# Shaping a minibinder for a spore coat protein

An exposed leucine sits on a helix of this Bacillales spore coat protein, a greasy spot among acidic side chains. A 73-residue minibinder meets the site with its strands and a loop. All structures and binding effects described here come from computer predictions, and none has been measured.

Target sequence: MPVFPDEIDLLSLFECEPKLLDTSSKDYPFYYNEATYQFSNGEEDFFVMLSPSYGEVKIQVTKRSSNRLISLLDLKRVDKFEIIADKKDHSSILVTVVNEDSLQMIEIDFKPYFKQIFKEHLTR

Starting binder: GLTIEEDDDGNFSAKFESPDAKFLIAAKDDKLVALFSSKSGRKIVIKLKVKTKEERRESFFSVVSFFLSLINN

Computed backbone of the complex, before any changes:
């Protein structure tokens, strides 16, 4: 039901190996697993945890120089996780949560620096 | 088995999976990102900048060949 990119697309986006929760089988589907990515853009450090089948997304951003928390996004009912840009110097995603009366859209840039825009749209 | 895909924009991807090794390669737009992992615990991450469609194609197949050599070795 939740729409997420596949493992190859996320490898390309995050440019690092995920840590998978379930490693009991090489054939275990990525969509039903939990994946954790850790990477940096040189200014911020990112911790990204994805559980596609559950629609769960956690994104923690810290300032690399101080380890100070900049942002923590912890969503439990994501409907869509989209890659918007995936270039060497520009990467970004759009996360969508659909409720009965509203639509929440969160844009996140990872490169060249962290940017987050949260928008809520009433659908009634 | 090895799967290679090319789209209309000249982007390439590859997936290989066997009991002993797995690799993923994405050569898309201006970069290539690849991951190799083996049962023995060897892990290799490759990140390359590619400036042209020709470089993208050449880099893609070079990395495919390199990862395959690790499996056959």
């Amino acid at each position: 039901m939740p729409v997420f990119p596949d493992e190859i697309d996320l490898l390309s986006l995050f440019e690092c190996e995920p840590k998978l929760l379930d490693t009991s089988s090489k054939d275990y589907p990525f969509y039903y697993n939990e994946a954790t990515y850790q990477f940096s853009n040189g200014e911020e450090d990112f911790f990204v945890m994805l559980s596609p089948s559950y629609g769960e997304v956690k994104i923690q951003v810290t300032k690399r120089s101080s380890n100070r928390l900049i942002s923590l996004l912890d969503l439990k009912r994501v409907d869509k996780f989209e890659i918007i840009a995936d270039k060497k110097d520009h990467s970004s995603i759009l996360v969508t949560v659909v409720n009965e009366d509203s639509l929440q859209m969160i844009e996140i840039d990872f490169k060249p620096y962290f940017k987050q825009i949260f928008k809520e749209h009433l659908t009634r | 088995g090895l799967t290679i895909e090319e789209d209309d924009d000249g982007n390439f991807s590859a997936k290989f999976e066997s009991p002993d090794a797995k690799f993923l390669i994405a050569a898309k737009d201006d970069k290539l990102v690849a991951l190799f992992s083996s049962k023995s615990g060897r892990k290799i991450v490759i990140k390359l900048k590619v400036k042209t469609k020709e470089e993208r194609r050449e880099s893609f197949f070079s990395v495919v060949s390199f990862f395959l050599s690790l499996i056959n070795n």

Each step makes a swap in the binder and compares it with the baseline, the best design so far.

## L35K

Binder L35, on strand 4, rests against target L11 and E17. Can you tell whether binding gets worse or better with the L35K variant?

Prediction: Much worse, most likely. The lysine still touches both residues and forms a salt bridge with E17, but binder K43 stops packing against that glutamate. Putting a charge beside the hydrophobic L11 probably costs more than the bridge returns. The starting design remains the baseline.

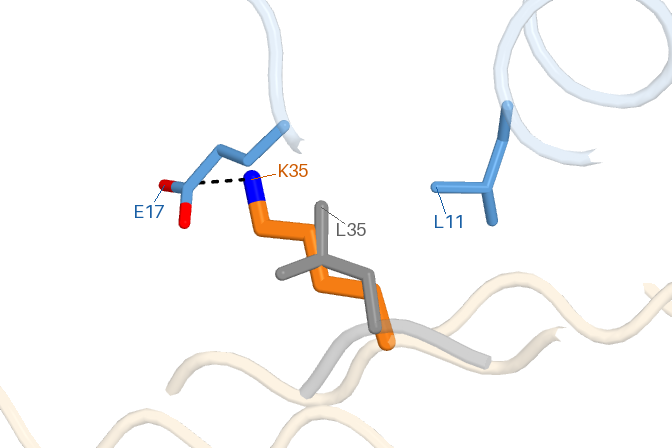
L35K, with the old side chain in gray, the new one in orange, and target L11 and E17 in blue. Only one of the repeated predictions is pictured each time, with dashes for its possible hydrogen bonds; only those that persist from model to model count as bonds in the text.

## K28R

On strand 3, binder K28 only grazes target D9 and D86. Is binding worse or better with K28R?

Prediction: Better. The arginine forms a salt bridge with D9, and binder K49 no longer sits close to the like charge of target K88. Arginine's longer reach and broad charged tip plausibly suit the distance to this aspartate. K28R joins the baseline.

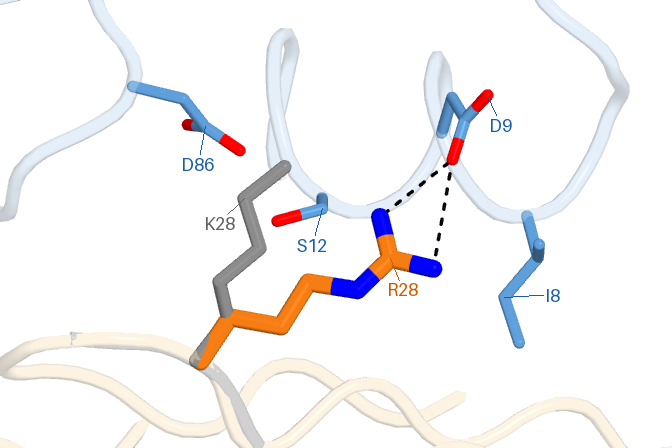
K28R with target I8, D9, S12 and D86.

## K47I

Binder K47, on strand 5, lies against target E15. Would K47I strengthen how the binder grips the target?

Prediction: No, it weakens the grip. Isoleucine keeps the contact with E15, so the likely loss is the positive charge, which complements this acidic part of the target. K47 stays.

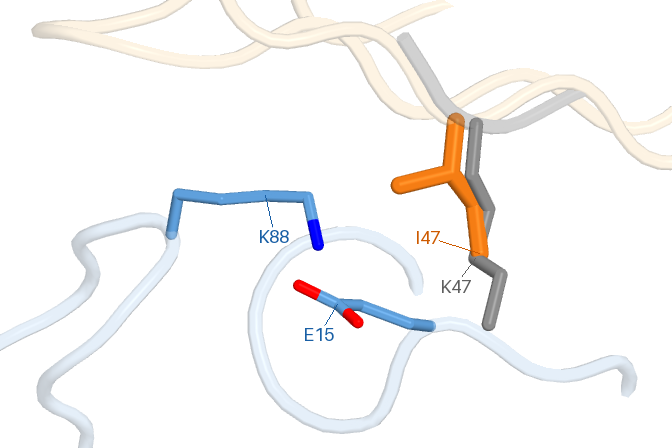
K47I with target E15 and K88.

## V50P

Binder V50 sits in a loop and makes no lasting contact with the target. Would the V50P variant hurt the binder's grip?

Prediction: Yes, it would weaken binding. Proline makes no lasting contact either, so the contacts do not explain the result. Its rigid ring may disturb the backbone just after strand 5. The swap is dropped.

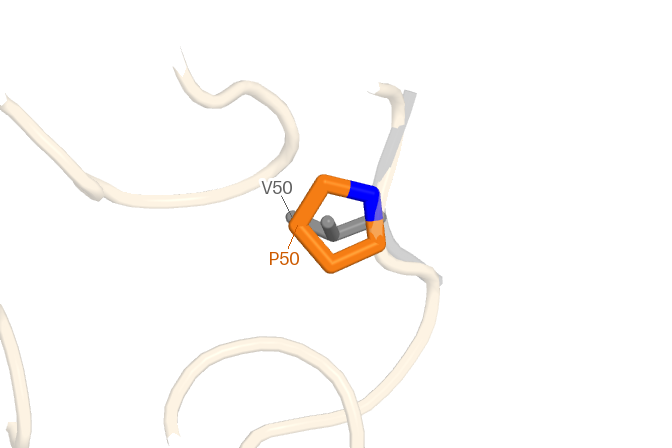
V50P, with no target residue near enough to draw.

## V33I

Binder V33, on strand 4, nestles against target L11, S12 and E15. Will V33I let the binder engage the target more strongly?

Prediction: No, far less strongly. Isoleucine touches the same residues, and binder K47 even gains a hydrogen bond to the backbone of E15. These contacts leave the large loss unexplained, though the space may be too snug for an extra carbon. V33 stays.

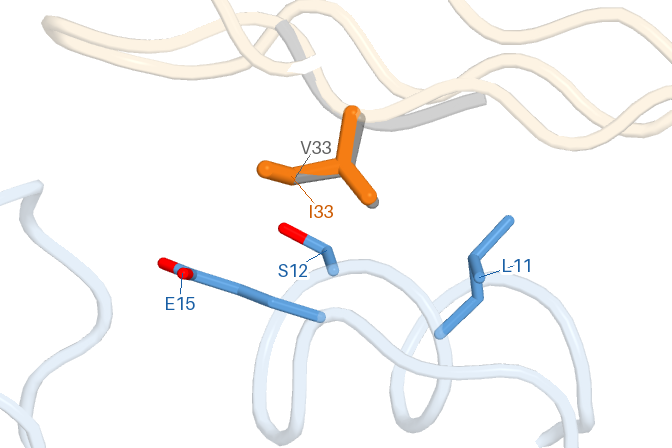
V33I with target L11, S12 and E15.

## E5K

Binder E5, on strand 1, has no regular partner on the target. Can you tell whether binding gets worse or better with the E5K variant?

Prediction: Most likely neither. Lysine finds no partner either, suggesting that this position is too far from the interface for a charge reversal to matter. The baseline keeps E5.

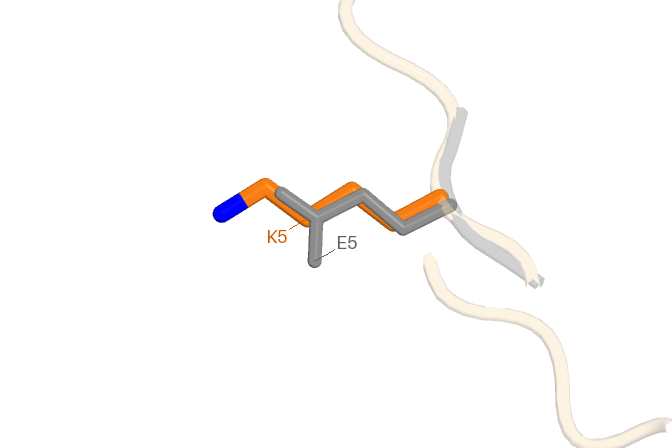
E5K, with no target residue close enough to show.

## L35F

Binder L35 lies across target L11 and E17, and nearby binder K43 also meets E17. Is binding worse or better with L35F?

Prediction: Worse. Phenylalanine keeps the leucine's contacts, but K43 loses both its packing and its salt bridge with E17. The ring is hydrophobic, yet its bulk may push that lysine aside. Both replacements for L35 disturb K43, and the leucine stays.

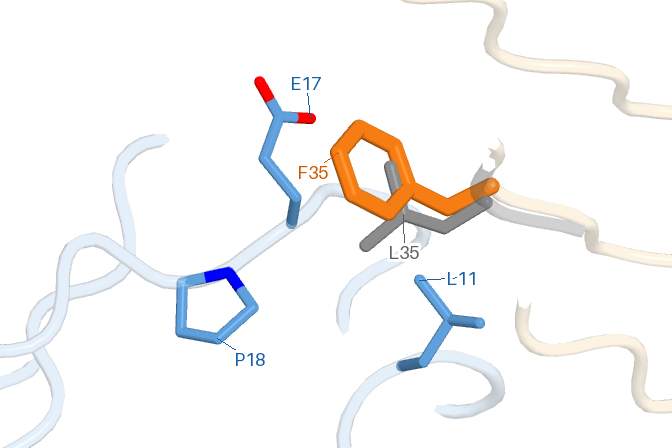
L35F with target L11, E17 and P18.

## A26Q

Binder A26, on strand 3, sets its methyl group against target I8. Would A26Q strengthen the binder's hold?

Prediction: No, it weakens the hold. Glutamine touches target I8 and L11, but the binder now sits differently on the target. The longer, polar side chain probably cannot fit where the strand approaches the helix. A26 is retained.

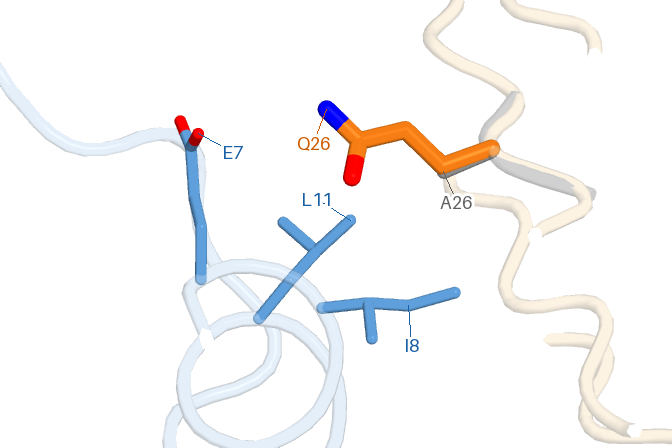
A26Q with target E7, I8 and L11, the old binder overlaid on the new pose.

## L24P

Also on strand 3, binder L24 presses against target E7, I8 and L11. Would the L24P variant hurt the binder's grip?

Prediction: Yes, it would weaken binding greatly. Proline reaches only L11. Binder K22 loses its salt bridge with target E7, and binder D30 stops packing against target K88. New contacts from binder A26 to target S12 and binder R28 to target D9 do not compensate. Proline is shorter and lacks a backbone amide hydrogen, so it likely both shrinks the hydrophobic patch and distorts the strand. L24 stays.

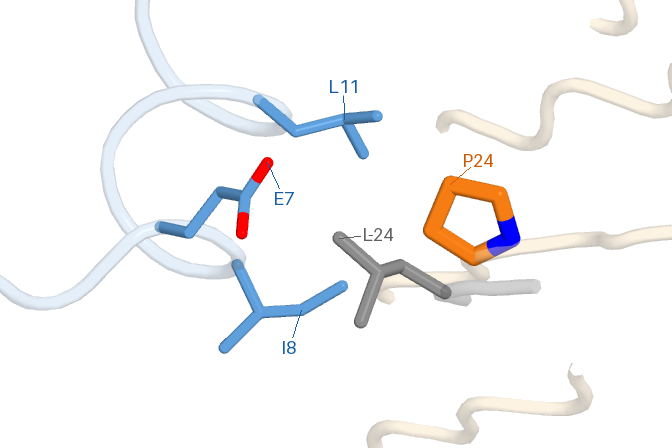
L24P with target E7, I8 and L11.

## A26L

The small binder residue A26 touches the hydrophobic target I8. Will A26L let the binder engage the target more strongly?

Prediction: No, far less strongly. The variant cannot be placed reliably on the target, so its contacts are unknown. Since polar glutamine and nonpolar leucine both fare worse than alanine, size is the likely problem. The baseline is unchanged.

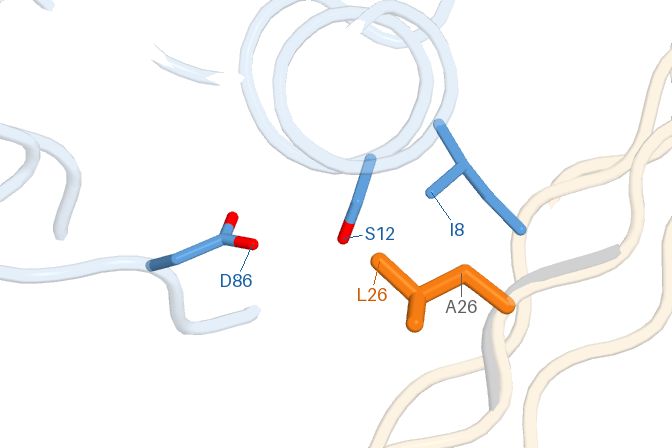
A26L overlaid on the earlier design's pose, with target I8, S12 and D86.

## V33H

Binder V33 meets target L11 as well as the polar S12 and E15. Can you tell whether binding gets worse or better with the V33H variant?

Prediction: Much worse, most likely. No dependable arrangement of the complex emerges. Histidine and isoleucine differ in chemistry, but both are larger than valine, which points to a tight limit on space. V33 is kept.

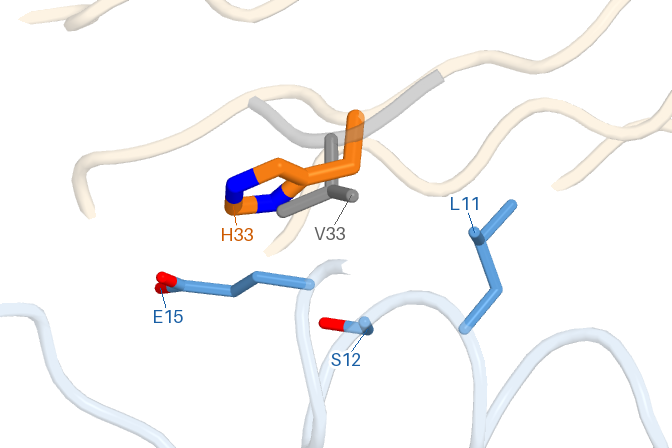
V33H with target L11, S12 and E15.

## D29N

Binder D29, in the loop between strands 3 and 4, leans on target K87 and forms a salt bridge with it. Is binding worse or better with D29N?

Prediction: Better. Asparagine trades the K87 contacts for a hydrogen bond to the backbone of target D86. Its amide can donate hydrogen bonds, as a carboxylate cannot, and shedding a negative charge near the acidic D86 may also help. The baseline becomes K28R+D29N.

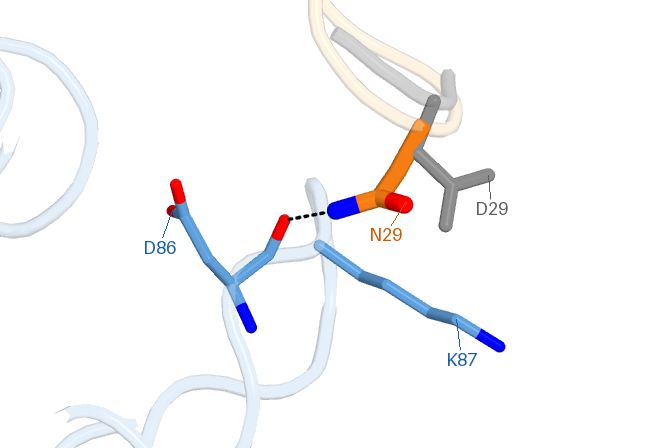
D29N with target D86 and K87.

## V45L

Binder V45, on strand 5, makes no consistent contact with the target. Would V45L strengthen how the binder grips it?

Prediction: Yes, it strengthens binding. Leucine just brushes target L11, E15 and C16. The contacts are faint, but the longer side chain may fill a gap at the edge of the hydrophobic patch. V45L is carried forward, making the baseline K28R+D29N+V45L.

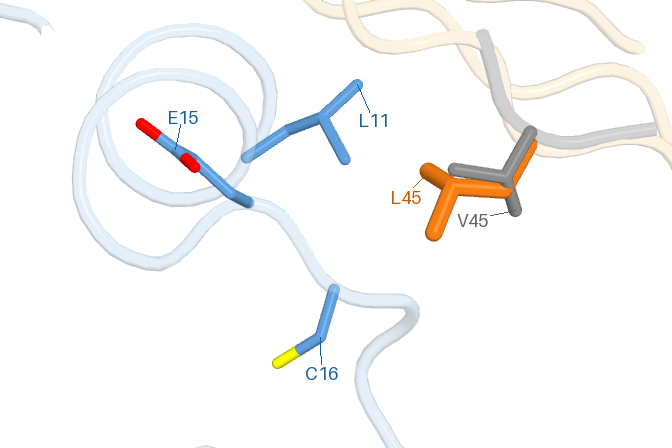
V45L with target L11, E15 and C16.

## R28Y

Binder R28 reaches from strand 3 to form a salt bridge with target D9. Would the R28Y variant hurt the binder's grip?

Prediction: Yes, it would weaken binding sharply. The bridge disappears, tyrosine settles against target I8, and the binder shifts to a different placement. Together with lysine's poorer showing here, this suggests that pairing with D9 helps position the binder. R28 stays.

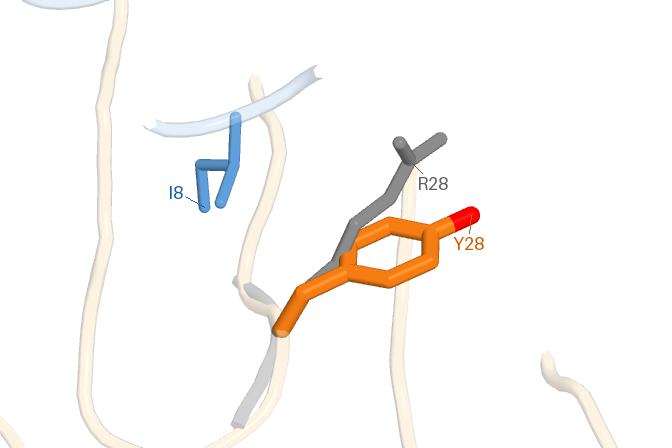
R28Y with target I8, the old binder overlaid on the new pose.

## K47R

Binder K47 rests its side chain on target E15. Will K47R let the binder engage the target more strongly?

Prediction: No, about as strongly. Arginine keeps that contact and adds a salt bridge with E15, but it also comes near the positive target K88. Attraction and repulsion may cancel. Either basic residue seems to serve where isoleucine falls short, and the baseline keeps lysine.

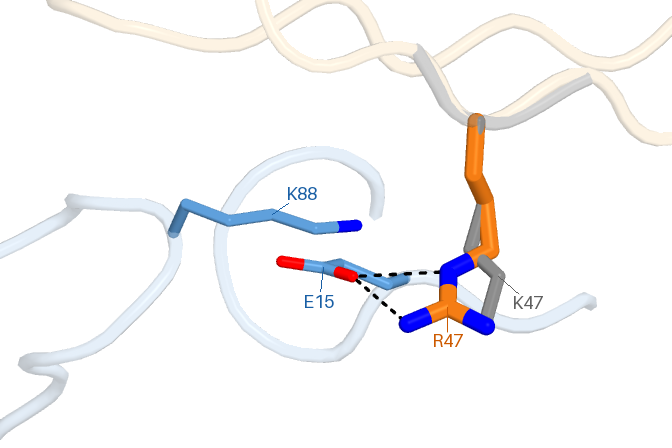
K47R with target E15 and K88.

## E5T

Out on strand 1, binder E5 still lacks a lasting target contact. Can you tell whether binding gets worse or better with the E5T variant?

Prediction: Most likely neither. Threonine generally suits strands, but like glutamate and lysine here it does not engage the target, which probably explains the indifference. The swap is not kept.

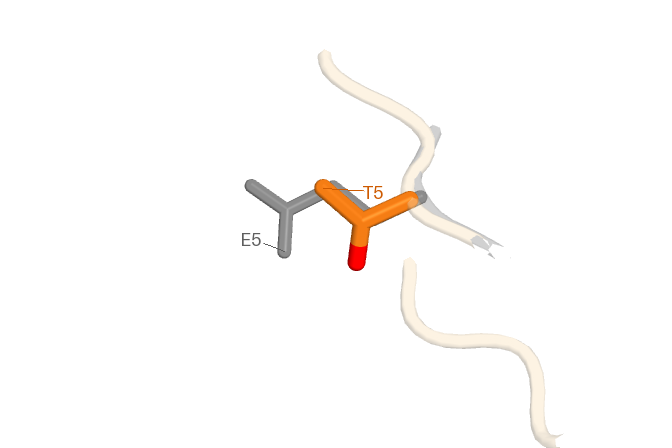
E5T, with no target residue near enough to appear.

## K49M

Binder K49, on strand 5, only skims target K88. Is binding worse or better with K49M?

Prediction: Neither; it is about unchanged. Methionine packs against K88, and binder K47 gains a salt bridge with target E15. The added contacts bring no clear benefit, perhaps because they lie at the water-exposed rim of the interface. K49 remains.

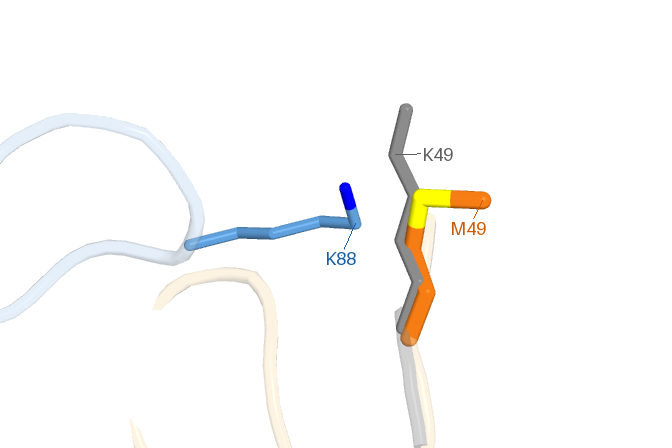
K49M with target K88.

## I25E

Binder I25, on strand 3, makes only glancing contact with target I8. Would I25E strengthen the binder's hold on the target?

Prediction: No, it weakens the hold severely. The variant has no trustworthy placement from which to read contacts. Side chains alternate sides along a strand, so with binder L24 and A26 facing the target, I25 probably points into the binder's own core, where a charge could upset the fold. I25 stays.

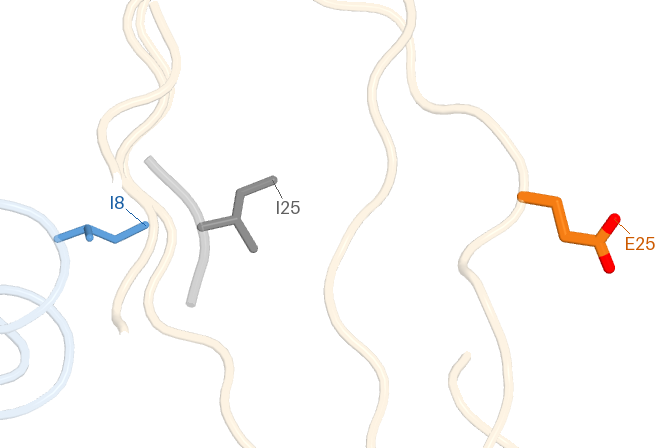
I25E overlaid on the earlier design's pose, with target I8.

## K28R+D29N+V45L

The best design overall carries K28R+D29N+V45L. It is predicted to bind far better than the starting binder, and its interface is modelled with confidence.

Final binder: GLTIEEDDDGNFSAKFESPDAKFLIAARNDKLVALFSSKSGRKILIKLKVKTKEERRESFFSVVSFFLSLINN

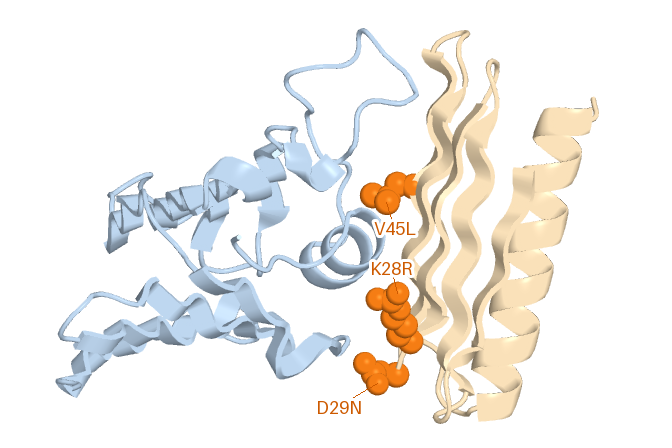
The whole final complex, with the target in pale blue, the binder in pale orange, and side chains that differ from the start as orange spheres.

## What does this target want from a binder?

The predictions favor a closely fitted hydrophobic surface over target I8 and L11. On the binder, that means leucines at 24 and 35, a small alanine at 26 and a compact valine at 33. Extra reach appears useful at 45, where leucine just meets the target, whereas every enlargement tried at 26 or 33 lowers predicted binding.

Around that patch, they favor positive side chains that meet the target's acids: binder K22 for target E7, R28 for D9, K31 for E15 and D86, K43 for E17, and lysine or arginine at 47 for E15. Hydrogen bonds to the target's backbone complete the modelled interface, from binder N29 to D86, D30 to K88 and K31 to S12, with a neutral amide preferred over an acid at 29. The roles of binder K22, D30, K31 and K43 rest on modelled contacts, since none is swapped.

The predictions argue against a charge or an aromatic ring at binder position 35, proline at 24 or 50, an acid at the probably buried 25, and loss of the positive charge at 28 or 47. The swaps tried at 5 and 49 matter little. A new salt bridge alone does not ensure better predicted binding, and seems to help only when it suits the packing and charges around it.